The target is 4a-hydroxytetrahydrobiopterin dehydratase from an unclassified Ferrovum.

Target sequence: MTQLLPLTDQDIAQALSQTLNNWSYVSQRLIRKWHTKNWLESMAVVNQISIIAEKEQHHPNLTIKYSEVIVELYTHDINAITRLDVILADAIEKDIQGIIN

Starting minibinder sequence: MEKEIEELLEIIKPGSEKGYDAYEKIVEIQYEAGVIDEKTYKQTMEAVKKAKEKGYSFKFAIVPPSDELEEVNPEFARKLNEFILKELLQ

Co-folded model of the target and the binder:
Amino acid sequence: MTQLLPLTDQDIAQALSQTLNNWSYVSQRLIRKWHTKNWLESMAVVNQISIIAEKEQHHPNLTIKYSEVIVELYTHDINAITRLDVILADAIEKDIQGIIN
Amino acid sequence: MEKEIEELLEIIKPGSEKGYDAYEKIVEIQYEAGVIDEKTYKQTMEAVKKAKEKGYSFKFAIVPPSDELEEVNPEFARKLNEFILKELLQ
Repeated sequence: MTQLLPLTDQDIAQALSQTLNNWSYVSQRLIRKWHTKNWLESMAVVNQISIIAEKEQHHPNLTIKYSEVIVELYTHDINAITRLDVILADAIEKDIQGIIN
Repeated sequence: MEKEIEELLEIIKPGSEKGYDAYEKIVEIQYEAGVIDEKTYKQTMEAVKKAKEKGYSFKFAIVPPSDELEEVNPEFARKLNEFILKELLQ
């Protein structure tokens, strides 16, 4: 499927300059960290990300810490970043903004 | 605290059944303690179970709740600490 093709570094840089300007491209992965005020907020963020991921039929690696949530995106099946990763990252950004002040 | 998270990450690596089981239990604890409502509980549990079935990976690190959590929701803090000590650090 066309969505499973690897994105070029230029495609990724463009996404980072536009809608994903709070994301990082590190070690062939898209990384986003949110600072949260406490464990309850971290869990609210993670729960919502899980719901969004199921809706988008694509899932991130998640790390949950006391005051931080870390999202790591890539398409495991081809070990590369694809349009599925960018689509999910965009959906997460839009939805999580309402949870974290 | 980051040292404790890194130790837990070694236990709950991507694709680990323990990682998915841990997340499910924490969602249950959130609901039992009144932290999330029934709609959120159901949606989250469905998402977690489907991710397990599809074999997606989770890295899940847990640290003990802060004193602030103890003041705001002591029942959730207590249940979470019990789960961490009993299930994830054994």

All structures and changes in binding described here are computed predictions, with none measured by experiment.

The first variant carries Lys54Pro in helix 3 of the binder and is predicted to weaken binding greatly. The original lysine forms a hydrogen bond with target Gln57. Proline has no donor to offer and tends to distort helices, either of which could account for the loss. The variant cannot be placed reliably on the target, and the starting design remains the running best.

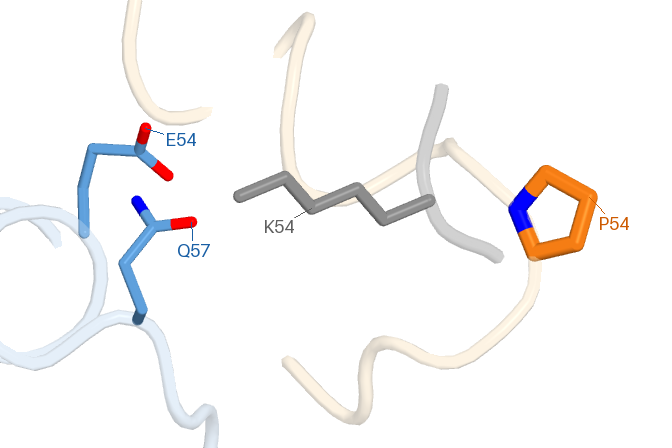
Lys54Pro is overlaid on the earlier design's pose, with the old side chain in gray, the new one in orange, and target Glu54 and Gln57 in blue. The close-ups each come from a single predicted structure, whose polar contacts are dashed; the text counts only contacts that most of the models share.

Tyr56Ile, in the binder loop after helix 3, underperforms in silico and is dropped. The tyrosine lies against target His59, and a flat aromatic ring plausibly suits that partner better than a shorter, branched side chain. Where the isoleucine would sit is uncertain.

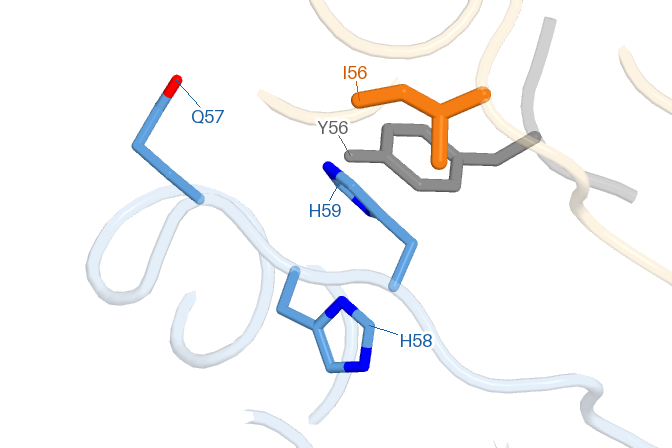
Tyr56Ile is shown beside target Gln57, His58 and His59.

Combining Ile5Tyr, Tyr23Leu and Lys50Tyr, in helices 1, 2 and 3 respectively, gives a large predicted loss. In the running best, Ile5 has no persistent partner and Lys50 rests on target Glu54. Binder Tyr23 packs against target Met43 and Val46 while hydrogen bonding to Asn47, Ser50 and the Val46 backbone. Leucine cannot supply those bonds, which makes it a reasonable suspect, but the mutations are not separated and none is kept.

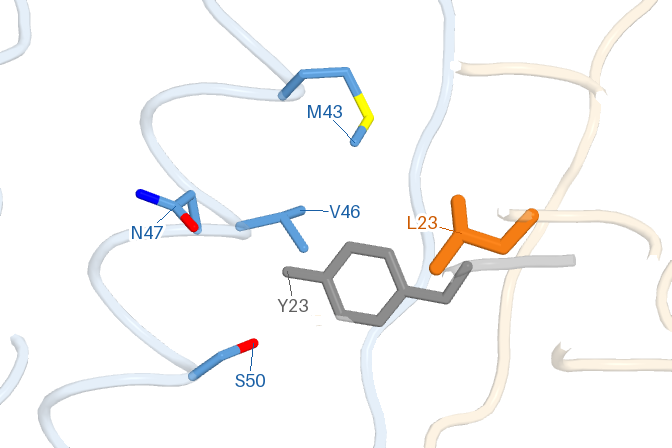
Tyr23Leu appears with target Met43, Val46, Asn47 and Ser50.

With Ser57Gly in its strand and Phe76His and Leu80Phe in helix 5, the binder is less likely to bind, by the model. Its Ser57 originally hydrogen bonds to target Asn61, its Phe76 covers target Trp39 and Leu40, and its Leu80 also meets that tryptophan. Glycine may loosen the strand, while a polar histidine and a bulkier phenylalanine may fit the hydrophobic patch poorly. No dependable complex is available to distinguish these possibilities, and the set is discarded.

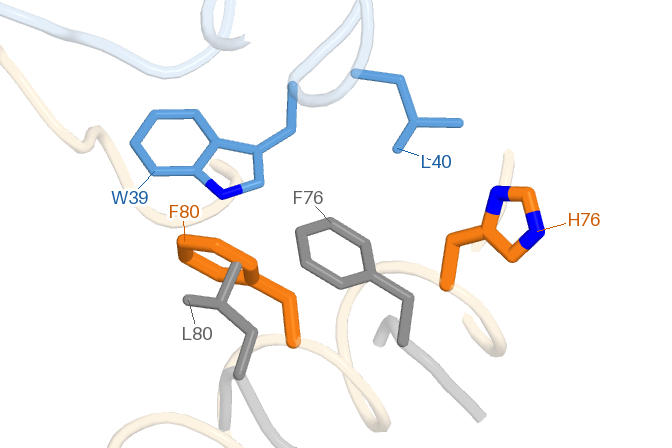
Phe76His and Leu80Phe are superimposed on the earlier design's pose near target Trp39 and Leu40.

Ser57Asn alone leaves predicted binding about the same. The serine's hydrogen bond to target Asn61 gives way to glancing contacts with target Pro60, Asn61 and Leu62. This suggests that the strand does not depend on serine in particular, although the running best retains it.

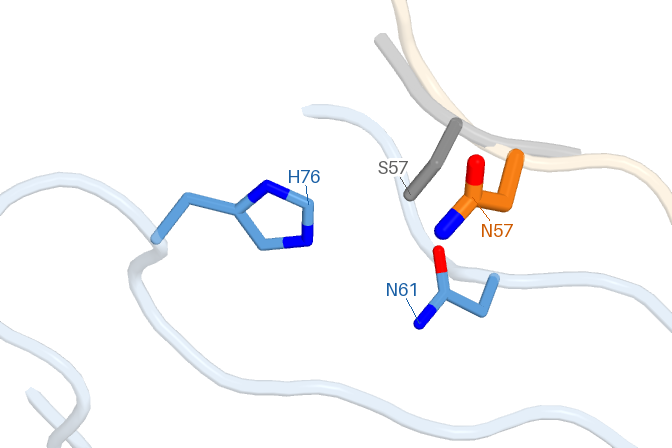
Ser57Asn is drawn with target Asn61 and His76.

For Tyr23His together with Ala47Ser, the predicted effect is strongly negative. Histidine is aromatic and polar, but probably too short to reproduce the tyrosine's bonds to target Asn47 and Ser50. Binder Ala47, in helix 3, fits against target Ser50 and Glu54, and serine adds polarity there while favoring the helix less. The new contacts are unresolved, so either mutation could be responsible, and both are dropped.

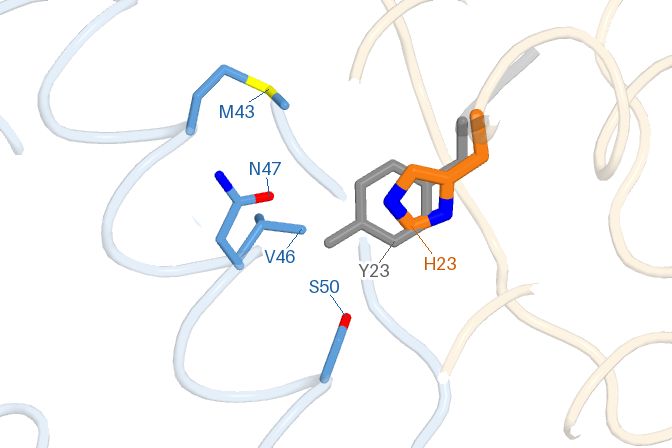
Target Met43, Val46, Asn47 and Ser50 are shown around Tyr23His.

A variant bearing Tyr23Phe, Ala47Arg and Ala51Ile underperforms by a wide margin in silico and is set aside. Phenylalanine preserves the ring but lacks the hydrogen-bonding hydroxyl. The other mutations put large side chains where helix 3 presents small alanines, position 47 to target Ser50 and Glu54 and position 51 to target His59. With no trustworthy bound arrangement to inspect, crowding is as plausible a cause as the missing hydroxyl.

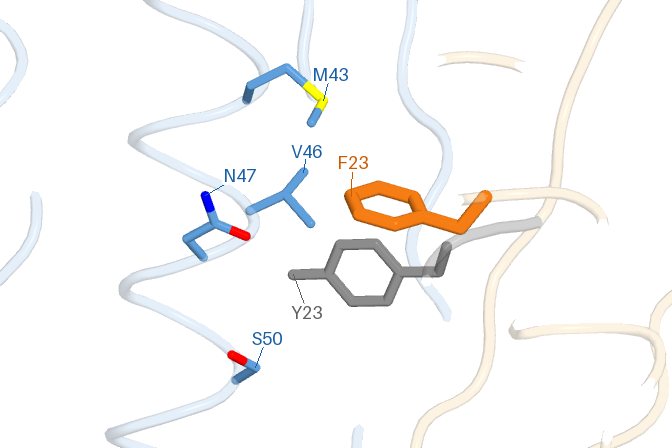
Tyr23Phe is viewed against target Met43, Val46, Asn47 and Ser50.

Pairing Tyr23Thr with Ala47Val is predicted to weaken binding sharply. Threonine has a hydroxyl, but neither the tyrosine's reach nor its broad surface for target Met43 and Val46. Valine adds branched bulk next to target Ser50 and Glu54. Both explanations are inferred from the starting structure, since the model does not settle on a complex, and the running best is unchanged.

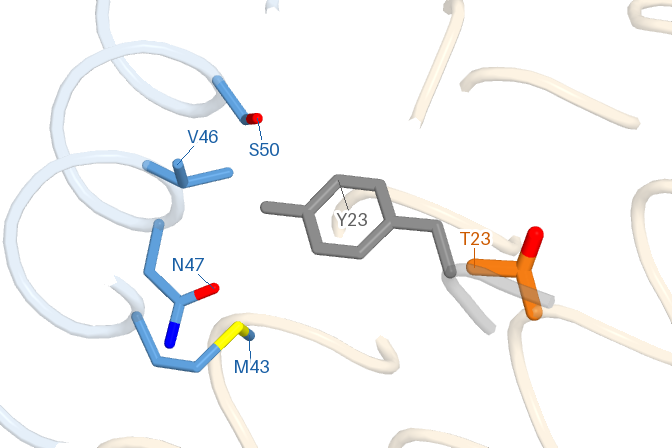
Tyr23Thr is displayed alongside target Met43, Val46, Asn47 and Ser50.

Val27His in helix 2 and Ala61Gln in the strand together make the design far less likely to bind, by the model. The valine only grazes target Asn47, and the alanine only brushes target Thr63, Ile64 and Lys65. Such light contacts do not explain so large a loss, and the variant's own placement is unclear. Neither mutation is carried forward.

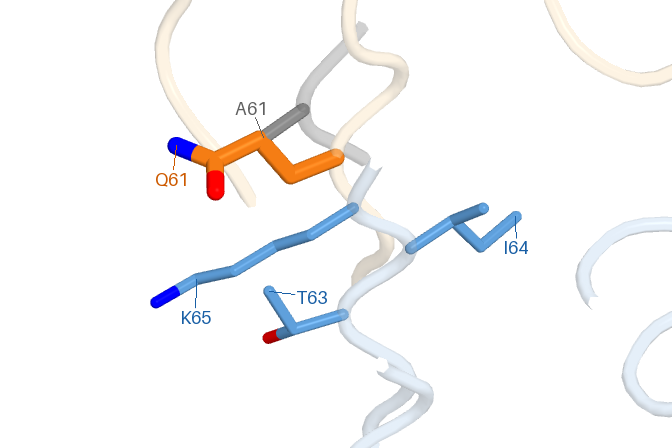
Ala61Gln is laid onto the earlier design's pose beside target Thr63, Ile64 and Lys65.

Ile26Met, Lys54Glu and Tyr56Gln jointly produce a large predicted loss and are rejected. Beforehand, binder Ile26 in helix 2 touches target Met43, binder Lys54 bonds to target Gln57, and binder Tyr56 leans on target His59. The charge reversal may bring repulsion from target Glu54, and glutamine, like isoleucine earlier, removes the ring at position 56. The variant yields no reliable structure of the complex against which to check either idea.

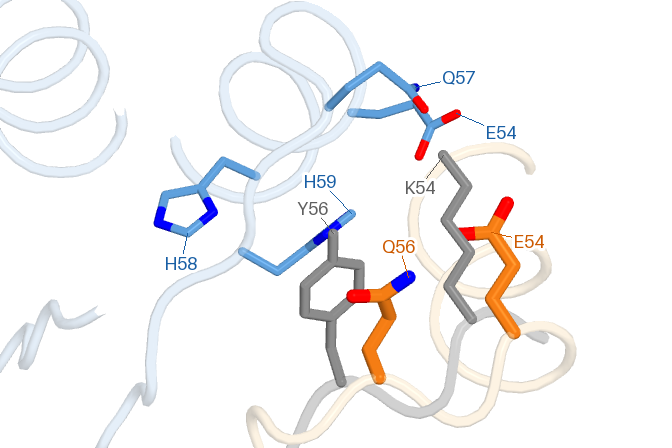
Tyr56Gln and Lys54Glu are shown with target Glu54, Gln57, His58 and His59.

Thr44Ile in helix 3 and Ala61Glu in the strand are together predicted to strengthen binding greatly, and this variant becomes the running best. Isoleucine keeps the threonine's packing against target Asn47 and extends it to Ser50. The glutamate residue forms a backbone-to-backbone hydrogen bond with target Ile64 and lies against target Lys65, whose charge complements its own. Fuller helix packing and better strand pairing may both contribute, but neither mutation is tested alone.

Elsewhere, binder Glu46 now meets target Glu54, and binder Lys50 bonds to target Gln57 and touches His59. In exchange, binder Tyr23 loses its bond to the target Val46 backbone, and binder Gln30 and Val35 lose their packing against target Met43 and Leu40, respectively.

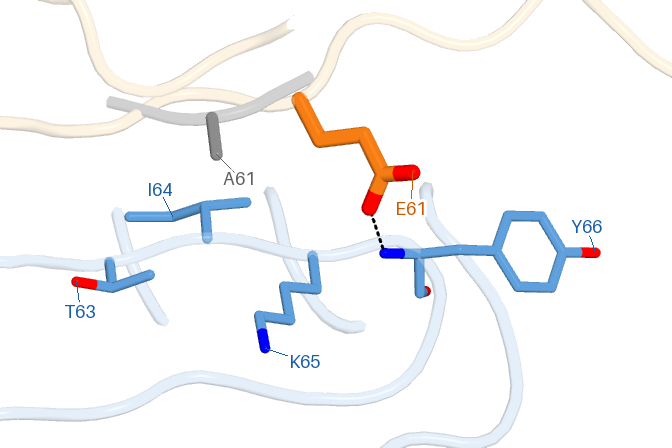
Ala61Glu appears next to target Thr63, Ile64, Lys65 and Tyr66.

The predicted effect of Gln30Leu, in helix 2, is roughly neutral, so the glutamine stays. Its hydrogen bond to target Asn47 is replaced by a faint contact. Meanwhile binder Pro64 and Pro65 reach target Trp39, the latter also reaching Tyr66, as binder Phe60 and Leu69 leave target Trp39 and Leu40, respectively. Either the bond matters little or these shifts offset its loss.

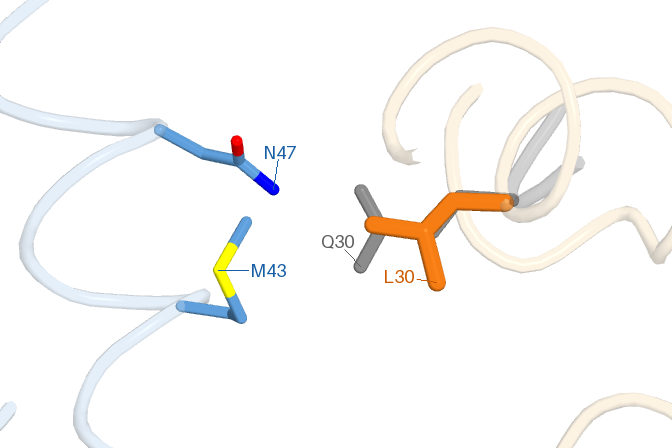
Gln30Leu is drawn near target Met43 and Asn47.

Tyr23Ile, made on its own, underperforms severely in silico and is not retained. The tyrosine of the running best packs against target Met43 and Val46 and bonds to Asn47 and Ser50, whereas the isoleucine variant has no well-defined binding mode. Here the loss can be assigned to position 23. A need for both a ring and a far-reaching hydroxyl would fit every replacement tried, although the hydroxyl's own contribution is not isolated.

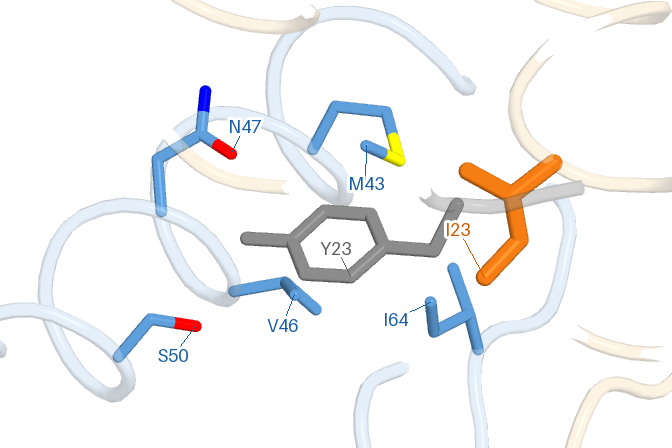
Tyr23Ile is shown among target Met43, Val46, Asn47, Ser50 and Ile64.

Phe58Leu, in the binder strand, brings a predicted gain and joins the running best. Phenylalanine contacts target Val46, Leu62 and Ile64, while leucine keeps Leu62 and Ile64 and gives up Val46. The contacts alone do not explain the improvement. One possibility is that a smaller aliphatic side chain sits more comfortably against the target strand while remaining hydrophobic.

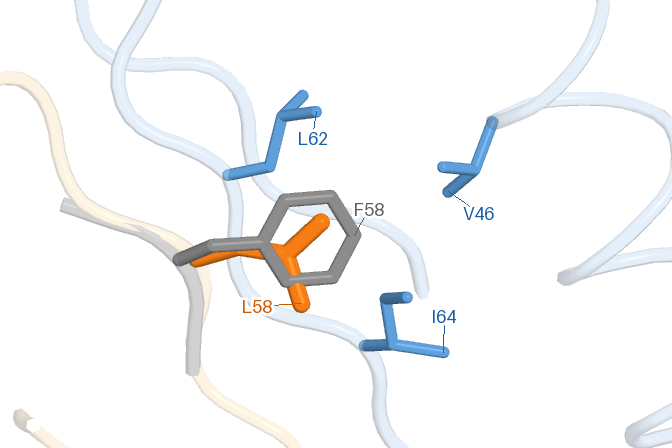
Phe58Leu is pictured with target Val46, Leu62 and Ile64.

With Ile11Lys, in the loop after helix 1, the binder is about as likely to bind as before, by the model. Neither side chain keeps steady contact with the target, which may be why exchanging a hydrophobic group for a charge has so little effect. The isoleucine is retained.

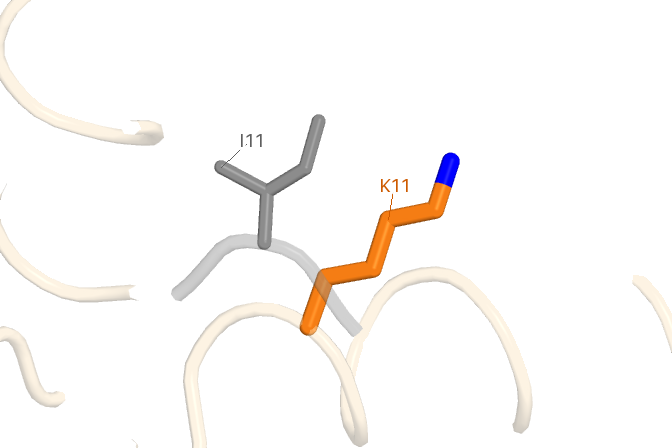
Ile11Lys is shown with no target residue close enough to draw.

The combination of Gly19Ala, Gln43Leu and Glu71Lys outperforms the running best in silico and replaces it. In helix 3, the glutamine only skims target Ile51 and Glu54, whereas leucine settles against Ile51, a natural hydrophobic partner. Binder positions 19 and 71, in helices 2 and 4, have no lasting target contact before or after, though alanine might steady its helix. Binder Ile5, Leu9 and Ile11 also gain packing against target Tyr66, while binder Ile26 and Glu61 lose theirs against target Met43 and Thr63, respectively. The leucine offers the most direct explanation, but the evidence applies only to the set.

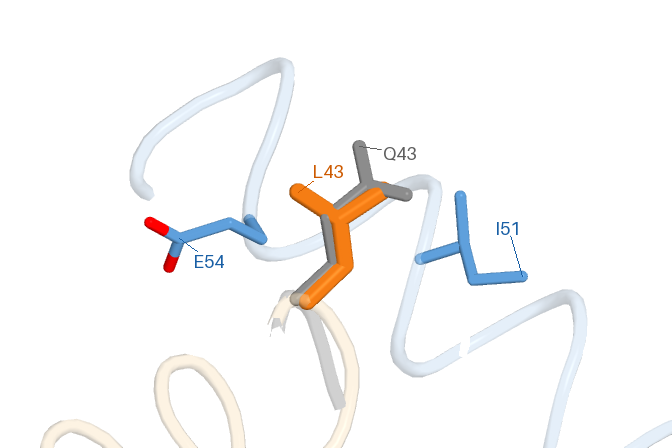
Gln43Leu is seen beside target Ile51 and Glu54.

Leu8Ala in helix 1 and Val72Leu in helix 4 make no appreciable difference to predicted binding. Neither binder position engages the target consistently with its old or new side chain, in keeping with a neutral result. The mutations are not adopted.

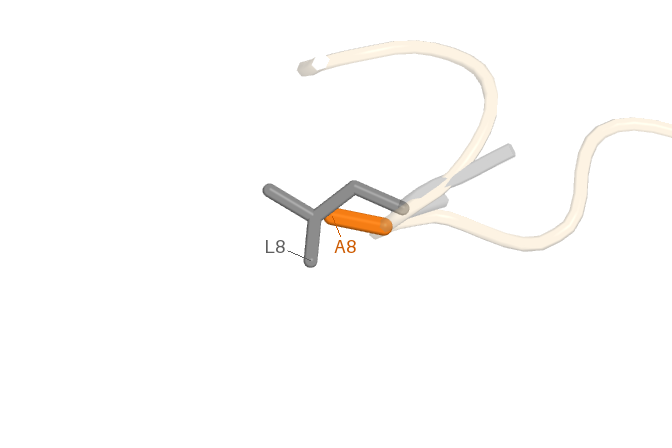
Leu8Ala is drawn without target residues, as none lies near enough.

The best design overall therefore carries Gly19Ala, Gln43Leu, Thr44Ile, Phe58Leu, Ala61Glu and Glu71Lys. It represents a large predicted gain over the starting design, and its interface is modelled with confidence.

Final minibinder sequence: MEKEIEELLEIIKPGSEKAYDAYEKIVEIQYEAGVIDEKTYKLIMEAVKKAKEKGYSLKFEIVPPSDELEKVNPEFARKLNEFILKELLQ

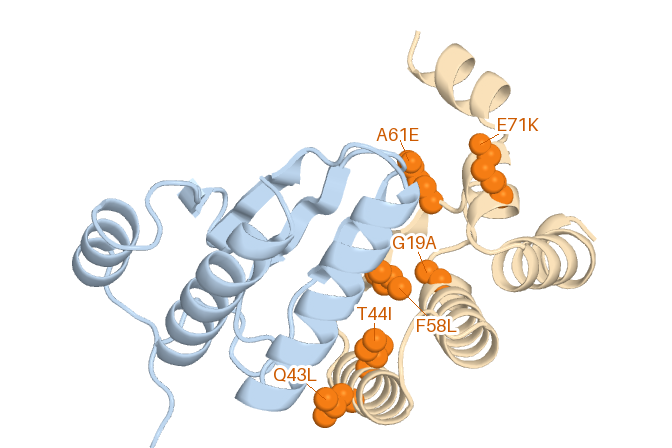
The whole final complex is shown with the target in pale blue, the binder in pale orange, and side chains that differ from the start as orange spheres.

Against this target, the predictions favor a binder that pairs with a target strand while covering the adjacent helix. Binder Ser57, Lys59 and Glu61 supply backbone hydrogen bonds along target Leu62 and Ile64. Between them, hydrophobic side chains face the target, with leucine preferred to phenylalanine at binder position 58 and Phe60 contacting target Trp39, Met43 and Ile64. On the target helix, the clearest requirement is binder Tyr23, which combines ring packing with hydrogen bonds to target Asn47 and Ser50.

The favored design also presents Leu43 to target Ile51, Ile44 to target Asn47 and Ser50, and Glu61 to target Lys65, although each arrives with other mutations. Its helix 3 keeps small alanines at positions 47 and 51, and its Lys50 and Lys54 form salt bridges with target Glu54 and Asp77, respectively. Binder Tyr56 packs among target His59, Pro60, Tyr74 and His76 and bonds to the backbone of the latter pair. Nonpolar binder side chains cover target Trp39, Leu40 and Tyr66.

The predictions argue most directly against replacing binder Tyr23 or Tyr56 with isoleucine and against proline at binder position 54. Less certainly, because the evidence comes from combined mutations, they discourage enlarging the binder's Ala47 or Ala51, reversing the charge of its Lys54, or placing polar groups against target Trp39 and Leu40.